Q: My target is an Lrp/AsnC ligand binding domain-containing protein from Bacteroidales: MGHHQLDNLDYKILKLIASNARIPFLEVARECNVSGAAIHQRVQKLTNLGIIKGSEFTLDSNRIGFETCAYIGVYLQTPGQFKEVMDKLQNIPEVVECHYTTGKYDMFLKIYARNNNHLLQIIHTKLQPLGLARTESIISFKEAFRRQLPIENISTYEKAESNYTTGNEESGEEPVKKKRGRKSNSAI
The starting design is an 88-residue minibinder: GSNELYTIMLWDSETGEDIPEVVREKRLKRILKVAKKRYKETKDKDLKKVYDAFIAYINFMLEYGDAEEQGGSVIFQLSYVEDIIDEA

Predicted starting complex, target first:
């Protein structure tokens, strides 16, 4: 799948709904200086394109009884195992993220458990029967922060680069060149 | 891969070899006793979380054996737990 062509209105809508998924569309319309019908049309487009995948409340896992969060690096016994293991992991509700990664692991998981003993029981009783070569667990004692993507229109970067190369012209049909910088995370 | 925590807990620096299997349980139980004591004594909430996870992992090794051989391990920064291991 390639990148979709999005305009300034699309990015403004995404930025507003990413910070508050319950924002009323009339308020979005006001902020964007367009009609409510235009907002509905754009949200439907973004949903149909798969850019808006849905919404959910963010929860404080500890306050609802999930006291342990861990990241688990998985070594597969063979490369051909990935799809079978991934399908089985989907049936383990404590596994909330599953990634196929570069680096030393074959897969990288995020797991919530009631406590540290429960985490170890999940590893022993639910992960080990999958026929993995081994796992390495990193327990997260504190989620310092979590946030949404830094949503910006790509042409903002093109405009700034154009100003450096072509003087003080602000508008431009400059080619899109650079992806946005990534949020740095320690990989694996 | 290497597991430095296993080496420190289960490796004999005087002989340059792993602690024999027959004494590994006793070593882990001594470490567990010190960890539980430190858990009760500390007032640092973040350090309590580290000790709780370490206690759970020691109990796991006591029940299921070497986590490397069982296919799973928990990774700790040595500086968090080395004083417990040295005291044991």
């Amino acid at each position: 799948m390639g990148h979709h062509q999005l305009d300034n209105l699309d990015y403004k809508i995404l930025k507003l709904i990413a910070s508050n998924a319950r924002i009323p569309f009339l308020e979005v319309a006001r902020e964007c200086n367009v009609s409510g019908a235009a907002i509905h049309q754009r949200v439907q487009k973004l949903t149909n394109l798969g850019i808006i995948k849905g919404s959910e409340f963010t929860l404080d896992s500890n306050r609802i009884g999930f006291e342990t969060c861990a990241y688990i690096g998985v070594y597969l016994q063979t490369p051909g195992q990935f799809k079978e293991v991934m399908d089985k992991l989907q049936n383990i509700p404590e596994v909330v993220e599953c990634h196929y990664t570069t680096g030393k692991y074959d897969m990288f998981l995020k797991i919530y458990a009631r406590n540290n003993n429960h985490l170890l029981q999940i590893i022993h009783t639910k992960l080990q029967p999958l026929g993995l070569a081994r796992t390495e667990s990193i327990i997260s004692f504190k989620e310092a922060f979590r946030r949404q993507l830094p949503i910006e229109n790509i042409s903002t970067y093109e405009k700034a680069e154009s100003n450096y190369t072509t003087g003080n012209e602000e508008s431009g049909e400059e080619p899109v060149k650079k992806k946005r910088g990534r949020k740095s995370n320690s990989a694996i | 891969g290497s597991n430095e925590l296993y080496t420190i807990m289960l490796w004999d620096s005087e002989t340059g070899e792993d602690i024999p299997e027959v004494v590994r349980e006793k070593r882990l139980k001594r470490i567990l006793k010190v960890a539980k004591k430190r858990y009760k004594e500390t007032k640092d909430k973040d350090l309590k979380k580290v000790y709780d996870a370490f206690i759970a992992y020691i109990n796991f090794m006591l029940e299921y054996g070497d986590a490397e051989e069982q296919g799973g391990s928990v990774i700790f920064q040595l500086s968090y737990v080395e004083d417990i291991i040295d005291e044991a």
How does it sit?

A: All structures and binding outcomes here are computed predictions, not measurements. Binder G71, S73 and I75 pair backbone to backbone with the target strand at T135 and S137. Along the binder's second helix, K49, V50 and A53 meet target F141, D52 and A56 meet target N116, and F60 and Y64 lie against the target helix bearing H124.

Q: Binder K37, in the first helix, has no stable target contact. Is K37R worth synthesizing for tighter binding?

A: Probably not; predicted binding looks unchanged. Arginine finds no partner either, so the start remains the working design.

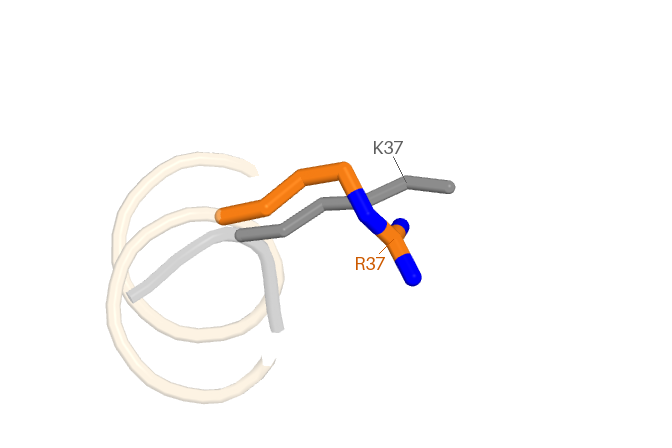
K37R, with the old side chain gray and the new orange; target residues, otherwise blue, are too distant to appear. Dashes in these pictures mark polar contacts in a single prediction; only those that persist from model to model count as bonds in the text.

Q: In the second helix, D52 hydrogen-bonds to target N116 and Y57 grazes target L120. Does D52N/Y57F favour or disfavour binding?

A: It is predicted to do neither. The pose shifts, but both contacts survive, suggesting the hydrogen bond needs no charge. The pair is left out.

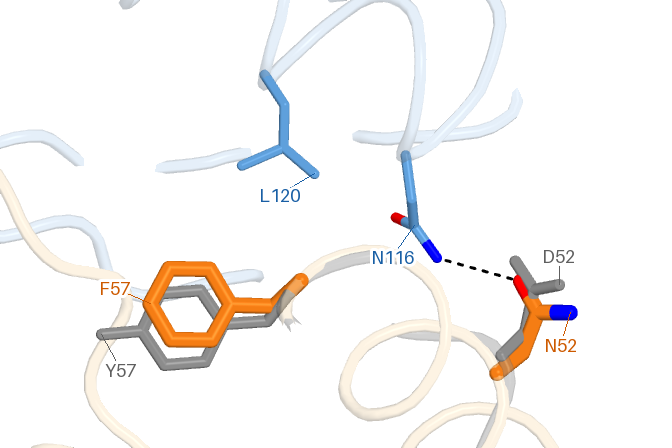
D52N/Y57F with target N116 and L120.

Q: A56 rests against target N116, and Y64 against target H124. What does A56S/Y64S do to binding strength?

A: Predicted strength decreases, so the candidate is dropped. No reliable pose emerges. Losing an aromatic contact or weakening the helix with serines could be responsible, but the mutations cannot be judged separately.

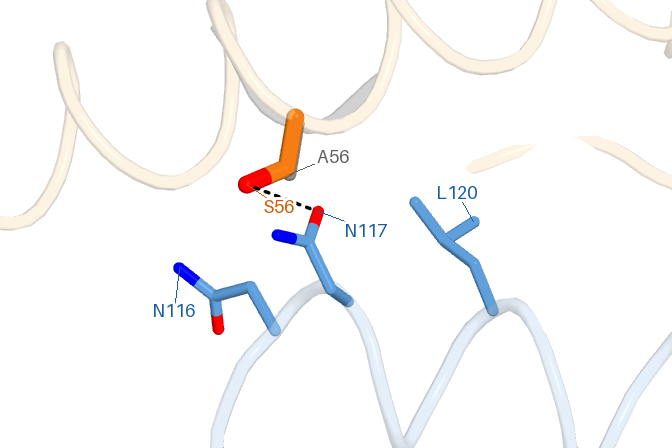
A56S with target N116, N117 and L120.

Q: Helix residue N59 has no lasting partner, while loop residue Q70 hydrogen-bonds through its backbone to target Q128. Would N59K/Q70Y bind less well?

A: No, comparable binding is expected, and neither is kept. K59 stays unengaged, and Y70 only brushes Q128, so that bond seems dispensable.

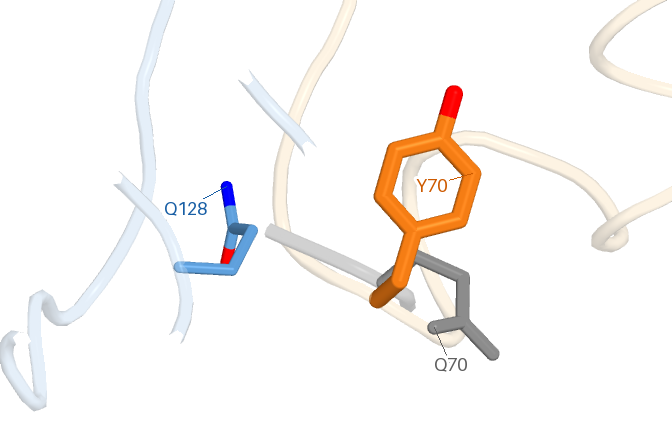
Q70Y with target Q128.

Q: K45, in the second helix, makes no consistent target contact. Which way does affinity move with K45E?

A: In the prediction it stays put, as does the working design. Glutamate is equally unengaged, which probably explains why reversing the charge matters little.

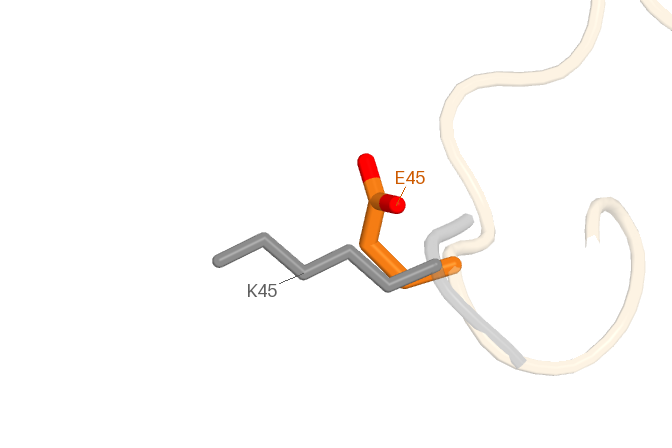
K45E, with no target residue near enough to show.

Q: G72, in the binder's pairing strand, scarcely reaches target T135. With G72I, is binding tightened or loosened?

A: Tightened, by the look of the model. I72 nestles against target I123, H124 and Q128, and new hydrogen bonds include one from binder Y64 to target Q121. Isoleucine likely fills space that glycine leaves empty, and its branched shape suits a strand. This becomes the working design.

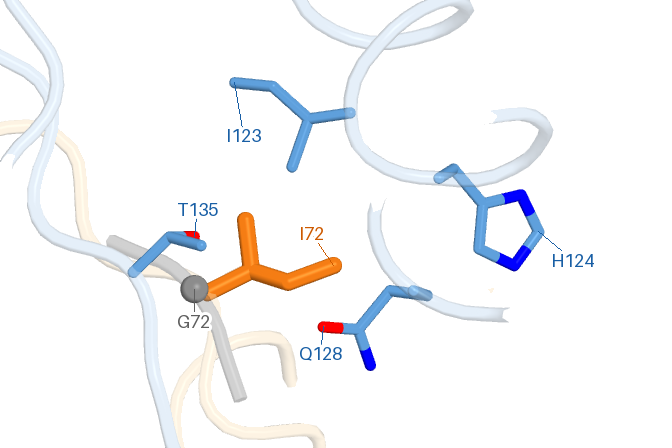
G72I with target I123, H124, Q128 and T135.

Q: In the second helix, L47 lacks a regular target contact and Y57 skims target L120. Is L47A/Y57F worth making?

A: Likely yes; predicted binding improves, and both carry forward. A47 remains unengaged and F57 still only skims L120, so the contacts explain neither the gain nor which mutation supplies it.

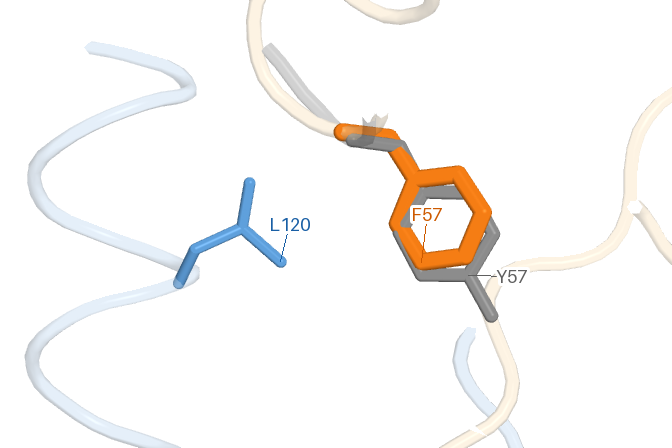
Y57F with target L120.

Q: Strand residue I75 pairs with the backbone of target S137. Does I75M favour binding?

A: The prediction leans neither way. Methionine keeps that bond in a shifted pose, plausibly because it involves only backbone atoms. I75 stays.

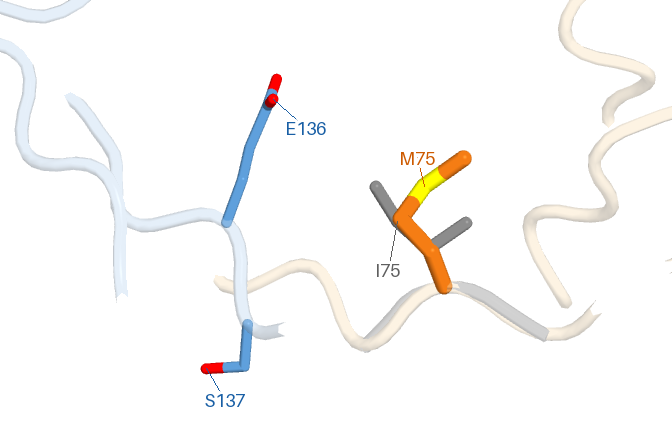
I75M with target E136 and S137.

Q: Neither D46 in the second helix nor Y80 in the third steadily touches the target. What is the impact of D46Y/Y80L?

A: Computed binding strength is unaffected, so both are set aside. The pose shifts and Y46 leans on target K142, apparently to little net benefit, while L80 has no partner.

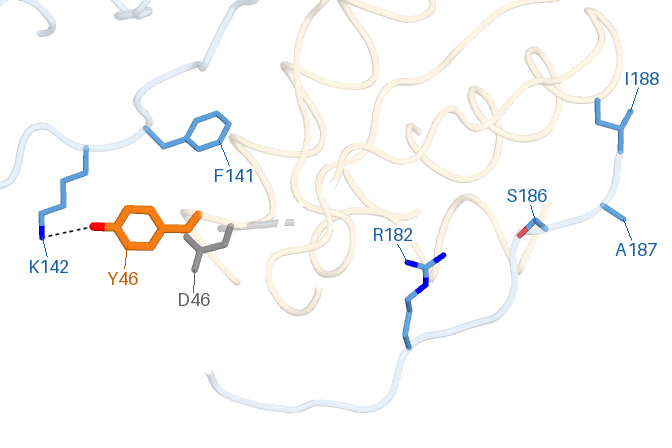
D46Y with target residues including F141, K142 and R182.

Q: A47 is unengaged, while S73 pairs with target T135 and S137 and lies against E136. Would A47L/S73R bind less well than the working design?

A: No, better binding is expected, and this becomes the working design. The restored L47 has no stable target contact. R73 keeps the pairing and adds a salt bridge to target E136, which may outweigh its closeness to positive R134. The pose also shifts, letting binder D46 form a salt bridge with target K142, so neither mutation earns sole credit.

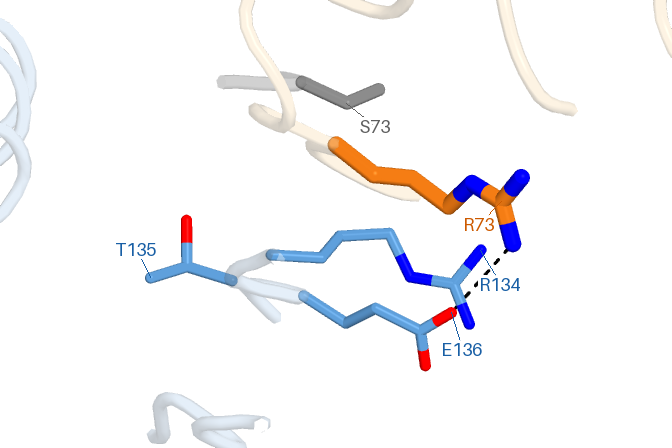
S73R with target R134, T135 and E136.

Q: F60, in the second helix, presses against target L120 and H124. Where does affinity go with F60L?

A: Sharply downward in the prediction, so F60 stays. Leucine reaches the same residues, so contact partners alone do not explain the drop. A broad, flat ring probably fits this surface better.

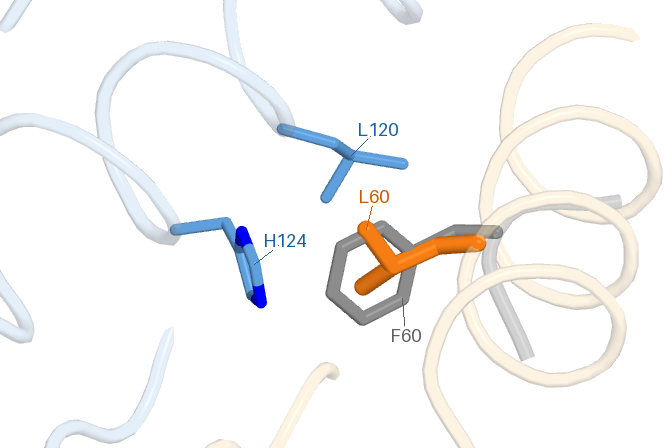
F60L with target L120 and H124.

Q: I72 now sits against target I123 and Q128. Does I72V tighten or loosen binding?

A: It loosens predicted binding, so I72 is retained. Valine keeps both neighbours but is one carbon smaller. Like glycine, it presumably fills the space less completely.

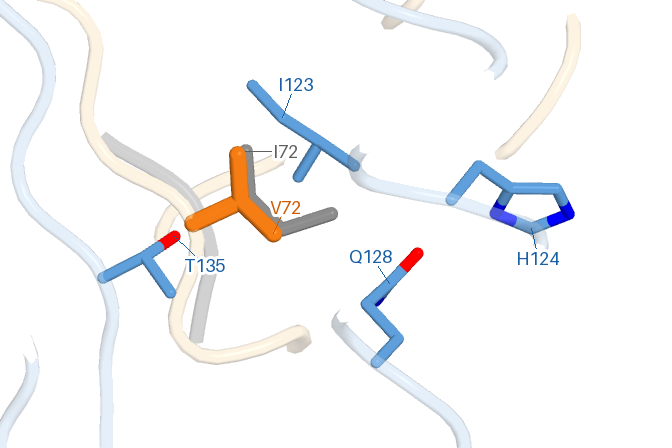
I72V with target I123, H124, Q128 and T135.

Q: D86, in the third helix, forms a salt bridge with target R182. Is D86E worth synthesizing?

A: Probably not; modelled binding is similar, and D86 stays. The pose moves and the bridge disappears, suggesting this loop contact contributes little.

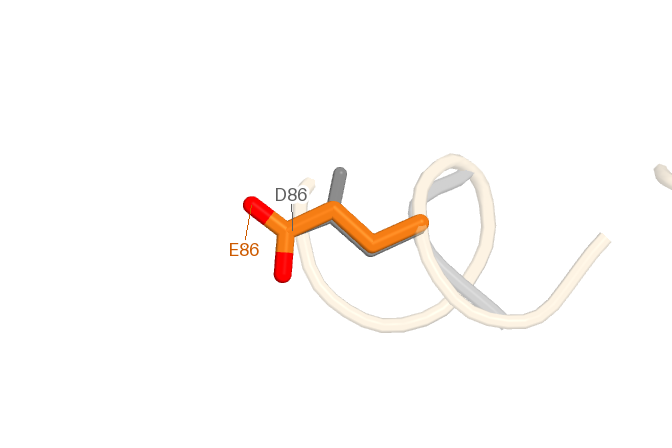
D86E, with the old binder laid onto the new pose and no target residue close enough to draw.

Q: R27, in the first helix, lies near the likewise positive target R182, and D83, in the third, has no stable partner. Does R27I/D83S favour or disfavour binding?

A: It is predicted to disfavour binding and is discarded. The pose shifts, and neither new residue engages the target. Removing a repulsion ought to help, so the cause is unclear; either mutation might disturb the binder's own helices.

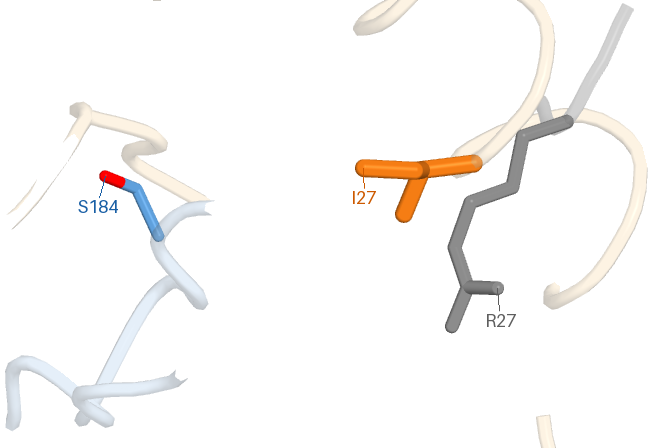
R27I with target S184, the old binder laid onto the new pose.

Q: Q70 has its backbone hydrogen bond to target Q128. How does Q70T affect binding strength?

A: Predicted strength is unaffected, and Q70 stays. In a shifted pose, T70 hardly meets Q128, but binder G71 takes up a backbone bond to it, perhaps compensating.

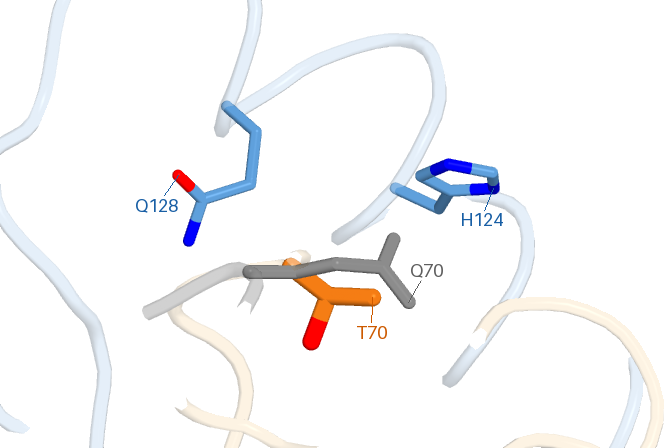
Q70T with target H124 and Q128.

Q: Loop residue E14 lightly brushes target K177, K178 and K179. Would you anticipate weaker binding with E14D?

A: No, comparable binding is predicted, and E14 remains. The shorter aspartate loses those glancing contacts, which were probably worth little.

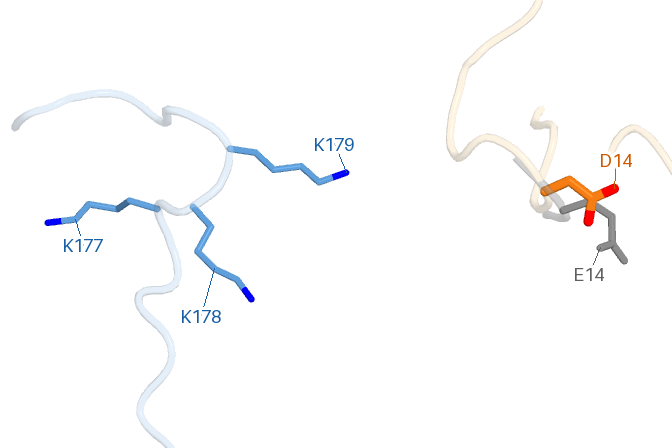
E14D with target K177, K178 and K179.

Q: Which candidate ranks best overall?

A: The one carrying Y57F/G72I/S73R, predicted to bind far better than the start, with a confidently modelled interface: GSNELYTIMLWDSETGEDIPEVVREKRLKRILKVAKKRYKETKDKDLKKVYDAFIAFINFMLEYGDAEEQGIRVIFQLSYVEDIIDEA

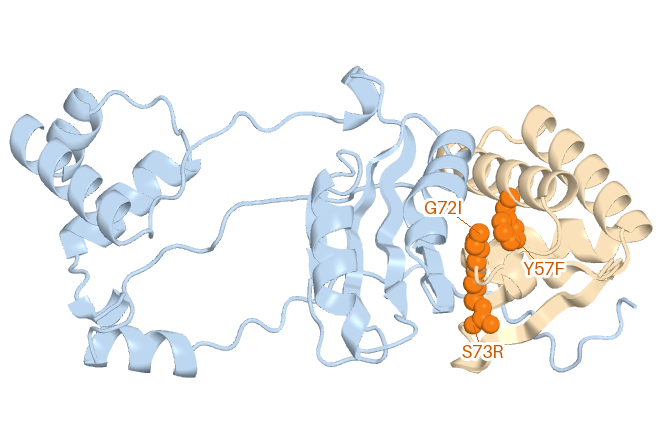
The final complex, with the target pale blue, the binder pale orange and side chains differing from the start as orange spheres.

Q: What does this target want from a binder?

A: The predictions favour a strand paired with target T135 and S137, beside a helix covering target L120 and H124. The clearest preferences are phenylalanine at binder position 60 and a hydrophobic side chain as full as isoleucine at 72. Arginine at 73, facing target E136, and phenylalanine at 57 belong to improved candidates, though neither is tested alone. Binder K49 and V50 cover target F141, and position 52 offers a hydrogen bond to target N116.

The predictions argue against shrinking 60 or 72, putting serines at both 56 and 64, or combining R27I with D83S. Substitutions at binder 14, 37, 45, 70, 75 and 86 make little computed difference in these candidates.